Scientist: The target is the ubiquitin-like domain of rice plant intracellular Ras-group-related LRR protein 8.

Target sequence: PTITVQVKFGGRTIPVEVPAAATAADLKRLLQPLTNVLPRGQRLICKGKVLADAASLSSMQVVNGSKVMLMASQGLH

Starting nanobody, numbered sequentially along its chain: QLQLVESGGGLVQAGGSMRLSCAASRNIEYMYLGWHRQAPGKQRELVAKILLKYPSYADSVKGRFTISRDNTKNTVYLQMNSLKVEDTAVYYCAAREVTESGPYWGQGTQVTVSS

Predicted structure:
Amino acid sequence: PTITVQVKFGGRTIPVEVPAAATAADLKRLLQPLTNVLPRGQRLICKGKVLADAASLSSMQVVNGSKVMLMASQGLH
Amino acid sequence: QLQLVESGGGLVQAGGSMRLSCAASRNIEYMYLGWHRQAPGKQRELVAKILLKYPSYADSVKGRFTISRDNTKNTVYLQMNSLKVEDTAVYYCAAREVTESGPYWGQGTQVTVSS
């Protein structure tokens, strides 16, 4: 099954469909071509929690429709 | 745009194996990739799809078909084992952006399984 995550980046909302089993690292890889930010320069935050690369989105309570903030590190584009 | 070209179809005996390939005109690493098929007189149906390392299969092909990809060649594959006459169909490659609802389609390749 898949979920759609609402990624907030620089005033944009980017809806991204991902498998529910996907990790935060997987989501960062999908966001790279959409944002021009390398995964290592991305920090994903959901409900005040930073999403660890190895954690599945479901284990971090990211569900269909969840809002996830993308914070980009300066110089890692 | 994105162009998809299927190859590898043909005639195979029941119980046999066949591998389909789909070459893409640009990088497909971050796309949903899939194979659909359409038998004569039937609607096109999803066979398999994959995003990153996460495959998914129709129940009718689980355990017999394997979807895979080679991102360095911009190519997606369908390995079909233990083929049955009912697998006879035109097989279509599909690729879709994760942010969009509609896929790009290939023109299809015929697979015919003889008894």

Colleague: Every structure and outcome here comes from computational prediction, not measurement.

Scientist: The first round is K53T+G102D on the binder. Is there any binding penalty?

Colleague: None is predicted, and no bonus either. K53, in CDR2, only grazes target D26, and threonine there makes no lasting contact. Position 102, in CDR3, has no stable contact as either glycine or aspartate. The starting sequence remains the working design.

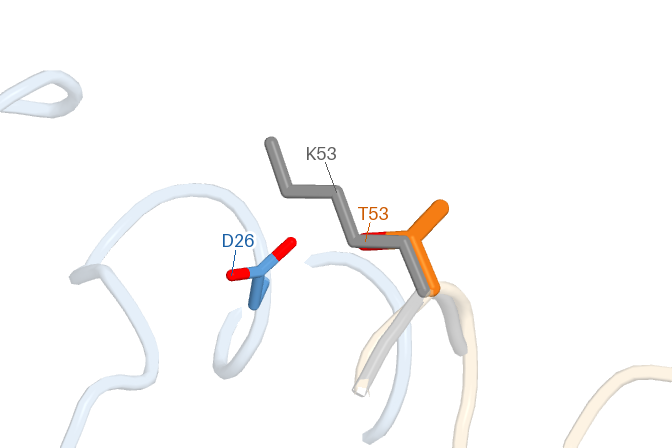
K53T near target D26, with the old side chain gray, the new one orange and target residues blue. Throughout, dashed lines are the polar contacts of just the one model drawn; the text counts only contacts that most of the models share.

Scientist: Would you expect Y30P+R96W to destabilise the complex?

Colleague: No, its predicted stability stays about the same, and the pair isn't kept. Binder Y30, in CDR1, rests against target R29, L30 and P33, while proline reaches only P33. In CDR3, tryptophan gives up R96's salt bridge to target E17, and elsewhere binder L51 loses target P19. In return, binder Y32 gains a hydrogen bond to the E17 backbone and binder V98 meets target L30, which may offset the losses.

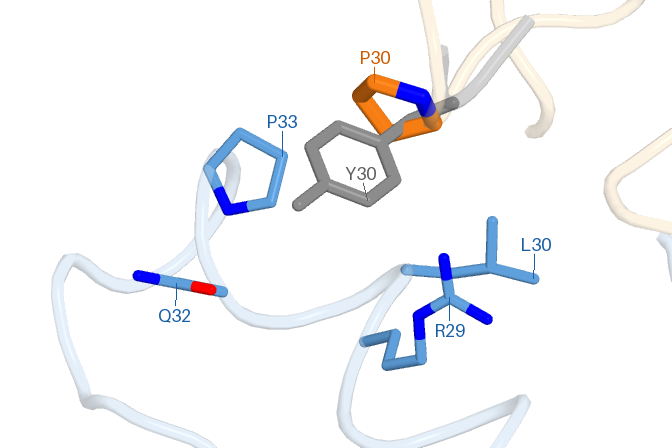
Y30P beside target R29, L30, Q32 and P33.

Scientist: Does S56D reduce the binder's affinity for the target?

Colleague: No, modelled affinity is essentially unchanged. S56, in CDR2, has no persistent contact, and aspartate merely brushes target P1. The position seems too peripheral for this change to matter, and serine stays.

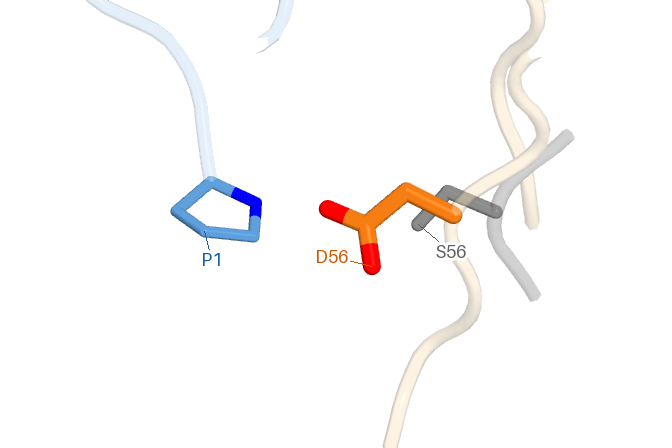
S56D with target P1.

Scientist: Would K53T alone strengthen the binder's grip?

Colleague: No, predicted binding stays roughly where it was. As before, the shorter side chain loses a faint contact with target D26. Lysine near aspartate can look useful, but this pairing apparently contributes little. The working design is unchanged.

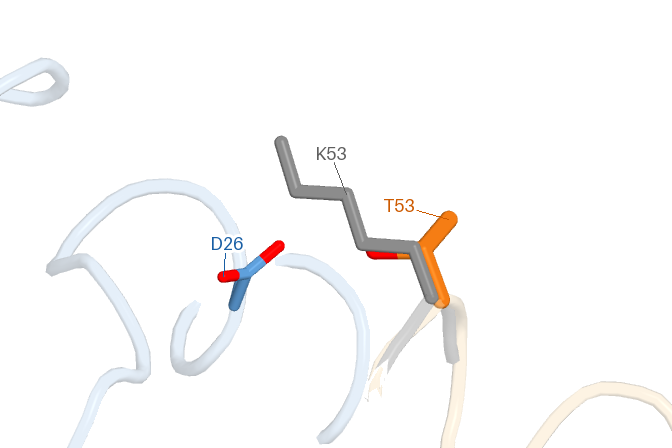
K53T with target D26.

Scientist: Can I order L51M+Y54I without worrying about losing binding?

Colleague: No, binding is predicted to drop sharply, so both are rejected. In CDR2, L51 sits against target P19 and L30, while Y54 covers target P19, A21, A22 and D26 and hydrogen-bonds to D26. Isoleucine has neither tyrosine's broad ring nor its hydroxyl, and methionine is more flexible than leucine. The mutant can't be placed reliably on the target, so its contacts are unknown, and either mutation could be responsible.

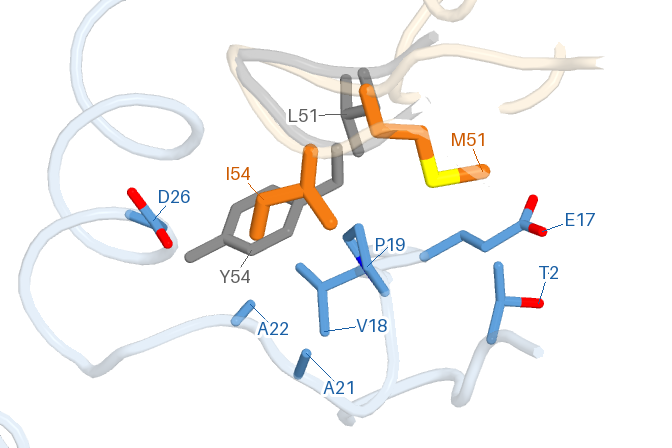
L51M+Y54I among target residues including P19, A21, A22 and D26.

Scientist: Any binding penalty from Y30L?

Colleague: None; it's a predicted bonus, and Y30L enters the working design. Leucine keeps the tyrosine's contacts with target L30 and P33 and lets go of target R29. A compact aliphatic side chain may fit this nonpolar part of the helix better than a large ring, even though it reaches fewer residues.

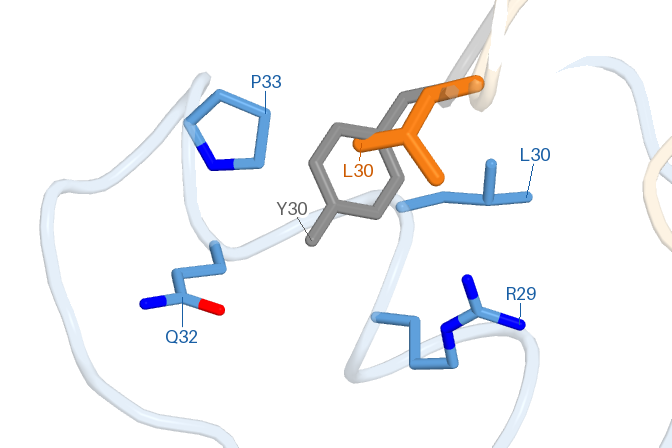
Y30L beside target R29, L30, Q32 and P33.

Scientist: Would you expect Y54T+T99I to destabilise the complex?

Colleague: Yes, the computed complex is far less stable, and neither is kept. Threonine is probably too short to replace Y54's packing and its hydrogen bond to target D26. Meanwhile isoleucine adds bulk and removes a hydroxyl where T99, in CDR3, meets target L34. No dependable bound arrangement emerges, and this round can't separate the two effects.

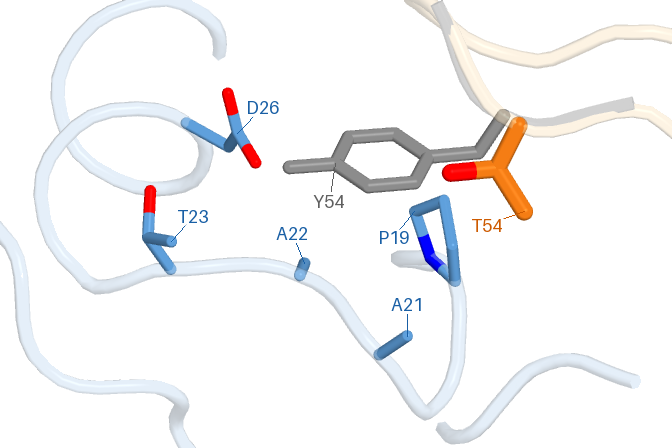
Y54T with target P19, A21, A22, T23 and D26.

Scientist: Does Y32H+Y54T reduce affinity?

Colleague: Yes, predicted affinity falls steeply, so both tyrosines stay. Threonine at 54 holds only target P19, losing A21, A22 and D26 along with the hydrogen bond. Y32, in CDR1, lies against target E17, whereas histidine just skims target T2 and E17. Binder L51 also loses target L30, and binder V98 loses target V16, suggesting that the pair loosens the wider interface.

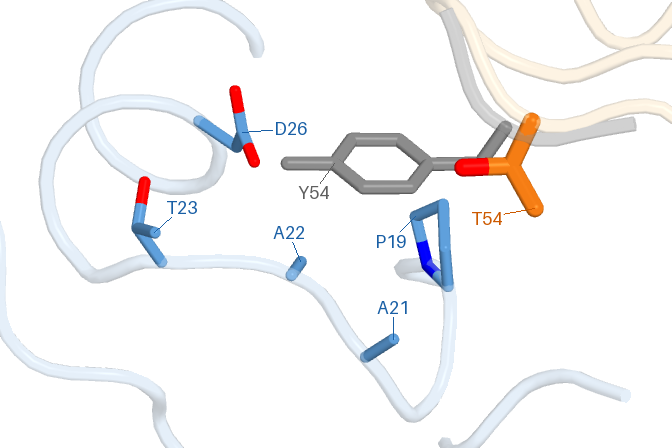
Y54T alongside target P19, A21, A22, T23 and D26.

Scientist: Would R96G strengthen how the binder grips the target?

Colleague: No, the modelled grip is about the same. Glycine removes the salt bridge to target E17 and puts nothing in its place. That bridge seems dispensable, perhaps because pairing surface charges often barely repays the cost of shedding their water. The working design keeps arginine.

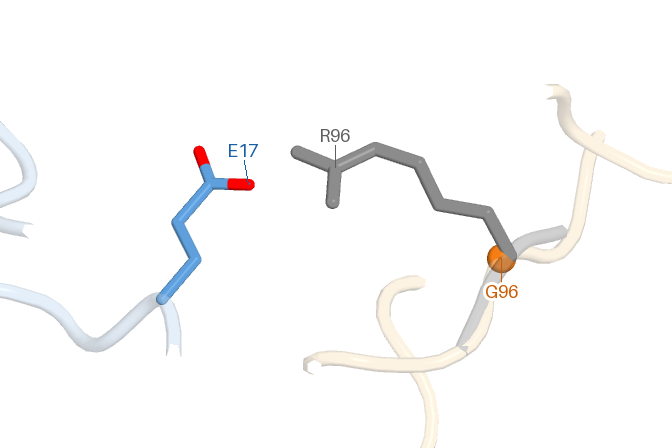
R96G with target E17.

Scientist: Can I order the binder with L30E and expect to keep its binding?

Colleague: No, binding is expected to drop, so leucine stays. Glutamate still touches target L30 but loses P33. Binder E29 and L52 both pick up contact with target R29, apparently without making up the difference. A charged group probably suits this nonpolar patch poorly.

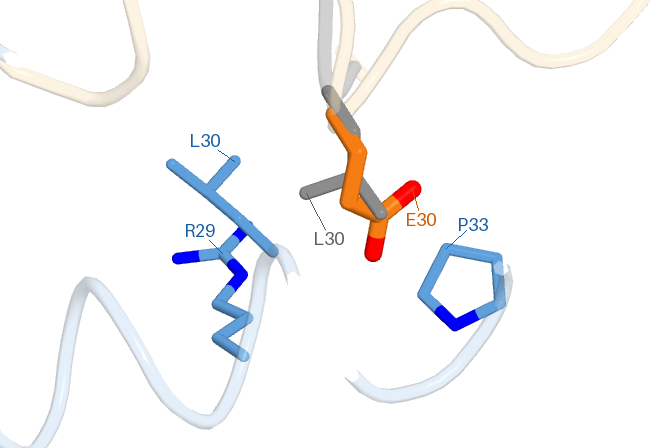
Binder L30E beside target R29, L30 and P33.

Scientist: Is there a binding penalty from T99S?

Colleague: Neither a penalty nor a bonus is predicted. Serine keeps the hydroxyl but lacks threonine's methyl group, and the packing against target L34 fades to a light touch. Close contact there seems unnecessary. Threonine remains in the working design.

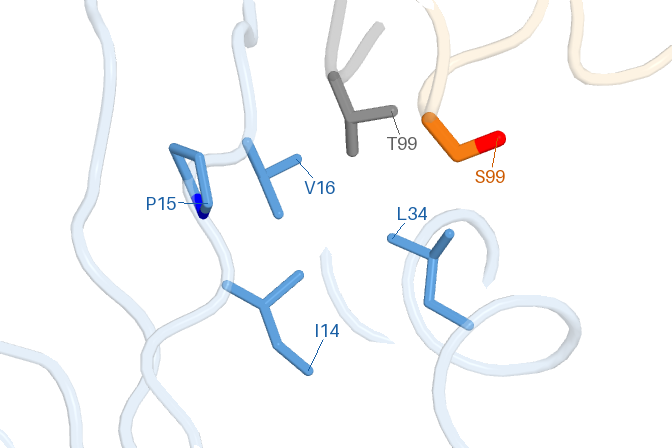
T99S with target I14, P15, V16 and L34.

Scientist: Would you expect R96H+E100R to destabilise the complex?

Colleague: No, the complex is predicted to be stabilised, and both join the working design. Histidine only grazes target E17, and K49, in the binder's CDR2, takes over the salt bridge. Binder E29 and L30 also settle against target R29. Position 100, in CDR3, has no lasting contact before or after, so any effect of its charge reversal is presumably indirect. The gain may come from the rearranged contacts, but neither mutation can take the credit alone.

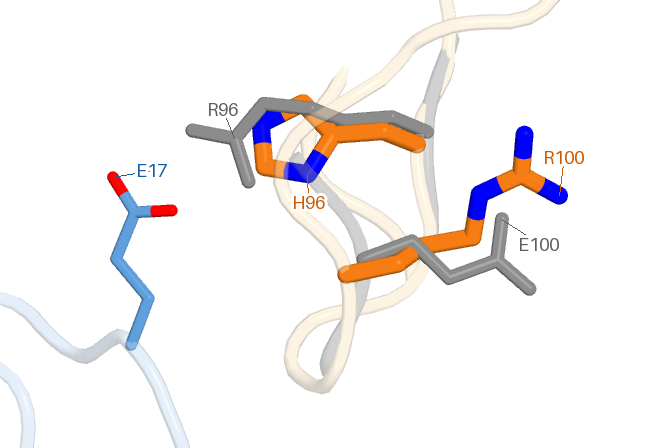
R96H+E100R with target E17.

Scientist: Does Y54V+V98F reduce the binder's affinity?

Colleague: Yes, it greatly reduces computed affinity, and the pair is dropped. Valine can't supply Y54's ring or its hydrogen bond to target D26. V98, in CDR3, nestles against target V16 and forms a backbone-to-backbone hydrogen bond with target E17, a close approach that phenylalanine might obstruct. Both explanations are tentative, because the mutant's position on the target is uncertain.

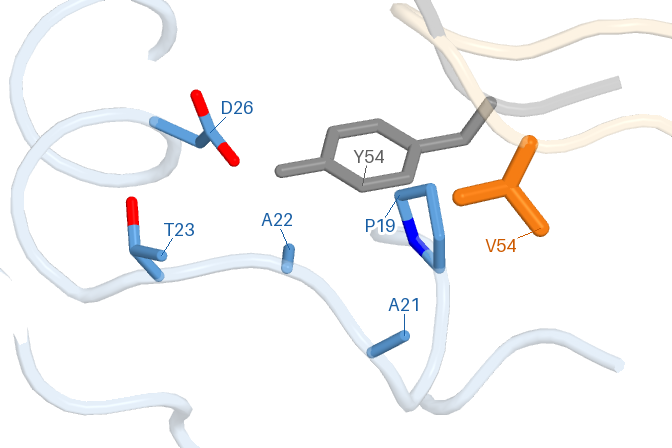
Y54V with target P19, A21, A22, T23 and D26.

Scientist: Would T99I by itself strengthen the grip?

Colleague: No, the predicted grip is much weaker, so threonine stays. Isoleucine still lies against target L34, but binder E29 loses target R29, and binder K49 loses its salt bridge to target E17. Since serine is tolerated, this position may need a small or hydroxyl-bearing side chain, though the local contacts don't explain so large a loss. It also means Y54T can't be assumed to account for the earlier Y54T+T99I result.

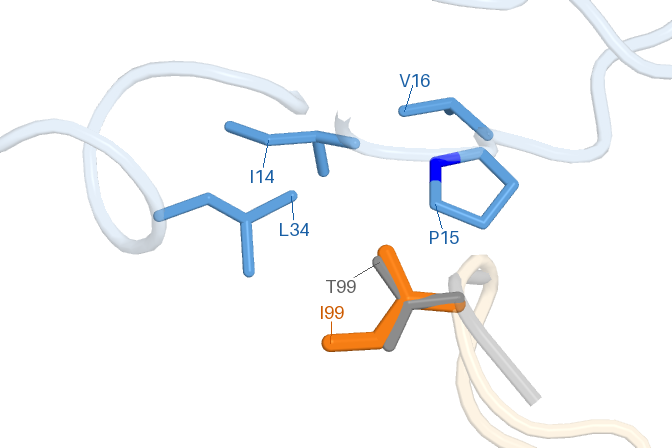
T99I with target I14, P15, V16 and L34.

Scientist: Can I order Y32W without worrying about losing binding?

Colleague: Yes, binding is predicted to improve, and Y32W goes into the working design. Tyrosine at this stage contacts target T2 and E17. Tryptophan keeps both, extends to V18 and P19, and hydrogen-bonds to the E17 backbone. Binder K49 trades its E17 salt bridge for a hydrogen bond to target T2. The larger ring probably helps by covering more of the strand while offering its NH to the backbone.

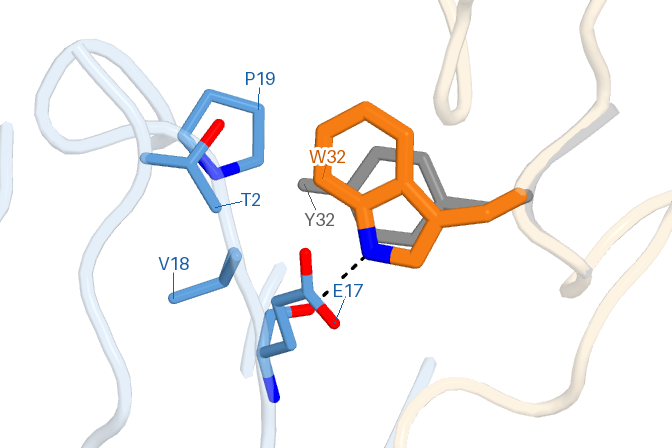
Y32W with target T2, E17, V18 and P19.

Scientist: Any binding penalty from L30Q+L52I on the binder?

Colleague: Yes, a penalty is predicted, and neither is kept. Glutamine hydrogen-bonds to the backbone of target R29 and still meets target L30, but gives up leucine's packing against R29 and P33. In CDR2, isoleucine touches target D26 and L30 just as L52 does. That makes the polar residue at 30 the likelier cause, in line with L30E, although L52I may contribute.

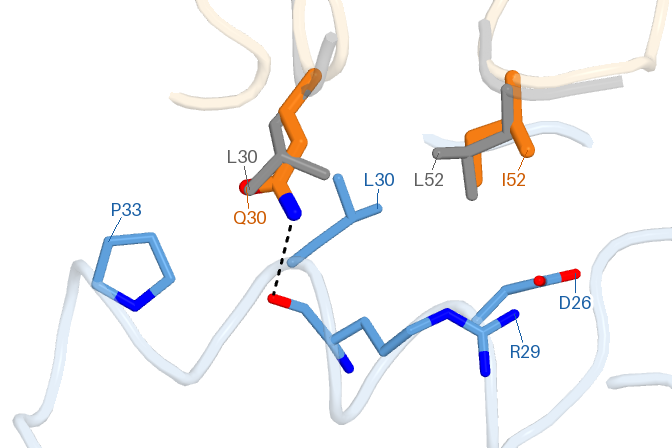
Binder L30Q+L52I with target D26, R29, L30 and P33.

Scientist: Which design comes out best overall?

Colleague: The one carrying Y30L+Y32W+R96H+E100R. Its predicted binding is far better than that of the starting sequence, and its interface is modelled with confidence.

Final sequence: QLQLVESGGGLVQAGGSMRLSCAASRNIELMWLGWHRQAPGKQRELVAKILLKYPSYADSVKGRFTISRDNTKNTVYLQMNSLKVEDTAVYYCAAHEVTRSGPYWGQGTQVTVSS

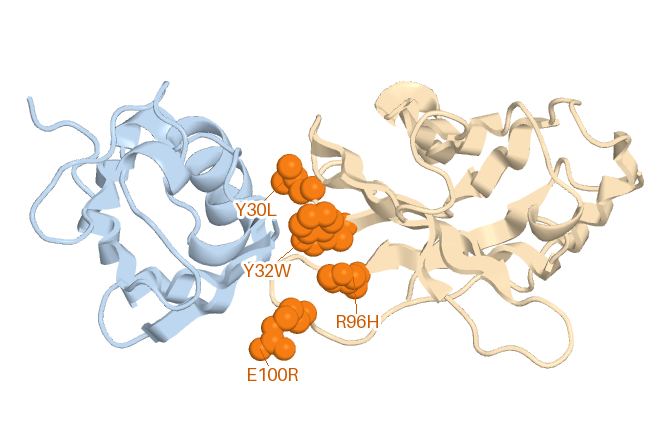
The whole final complex, with the target pale blue, the binder pale orange and side chains that differ from the start as orange spheres.

Scientist: So what does this target want from a binder?

Colleague: The predictions favor nonpolar coverage of its helix and neighbouring strand, secured by hydrogen bonds. In CDR1, that means leucine at 30 against target R29, L30 and P33, and tryptophan at 32 along target E17 to P19. Binder E29 adds a salt bridge to target R29 in the final model.

In CDR2, L51 and L52 both lean on target L30, K49 hydrogen-bonds to target T2, and Y54 spans target P19, A21, A22 and D26. Tyrosine is the safest choice at 54: every variant replacing it fares far worse, although each carries a second mutation.

In CDR3, V98 supplies compact packing and a backbone hydrogen bond to target E17, while 99 favors a small side chain such as threonine or serine. H96 and R100 are favored as a pair, and a salt bridge from 96 appears optional. The changes tried at 53, 56 and 102 make little difference. The predictions argue against glutamate and probably glutamine at binder position 30, isoleucine at 99, and smaller side chains in place of Y54.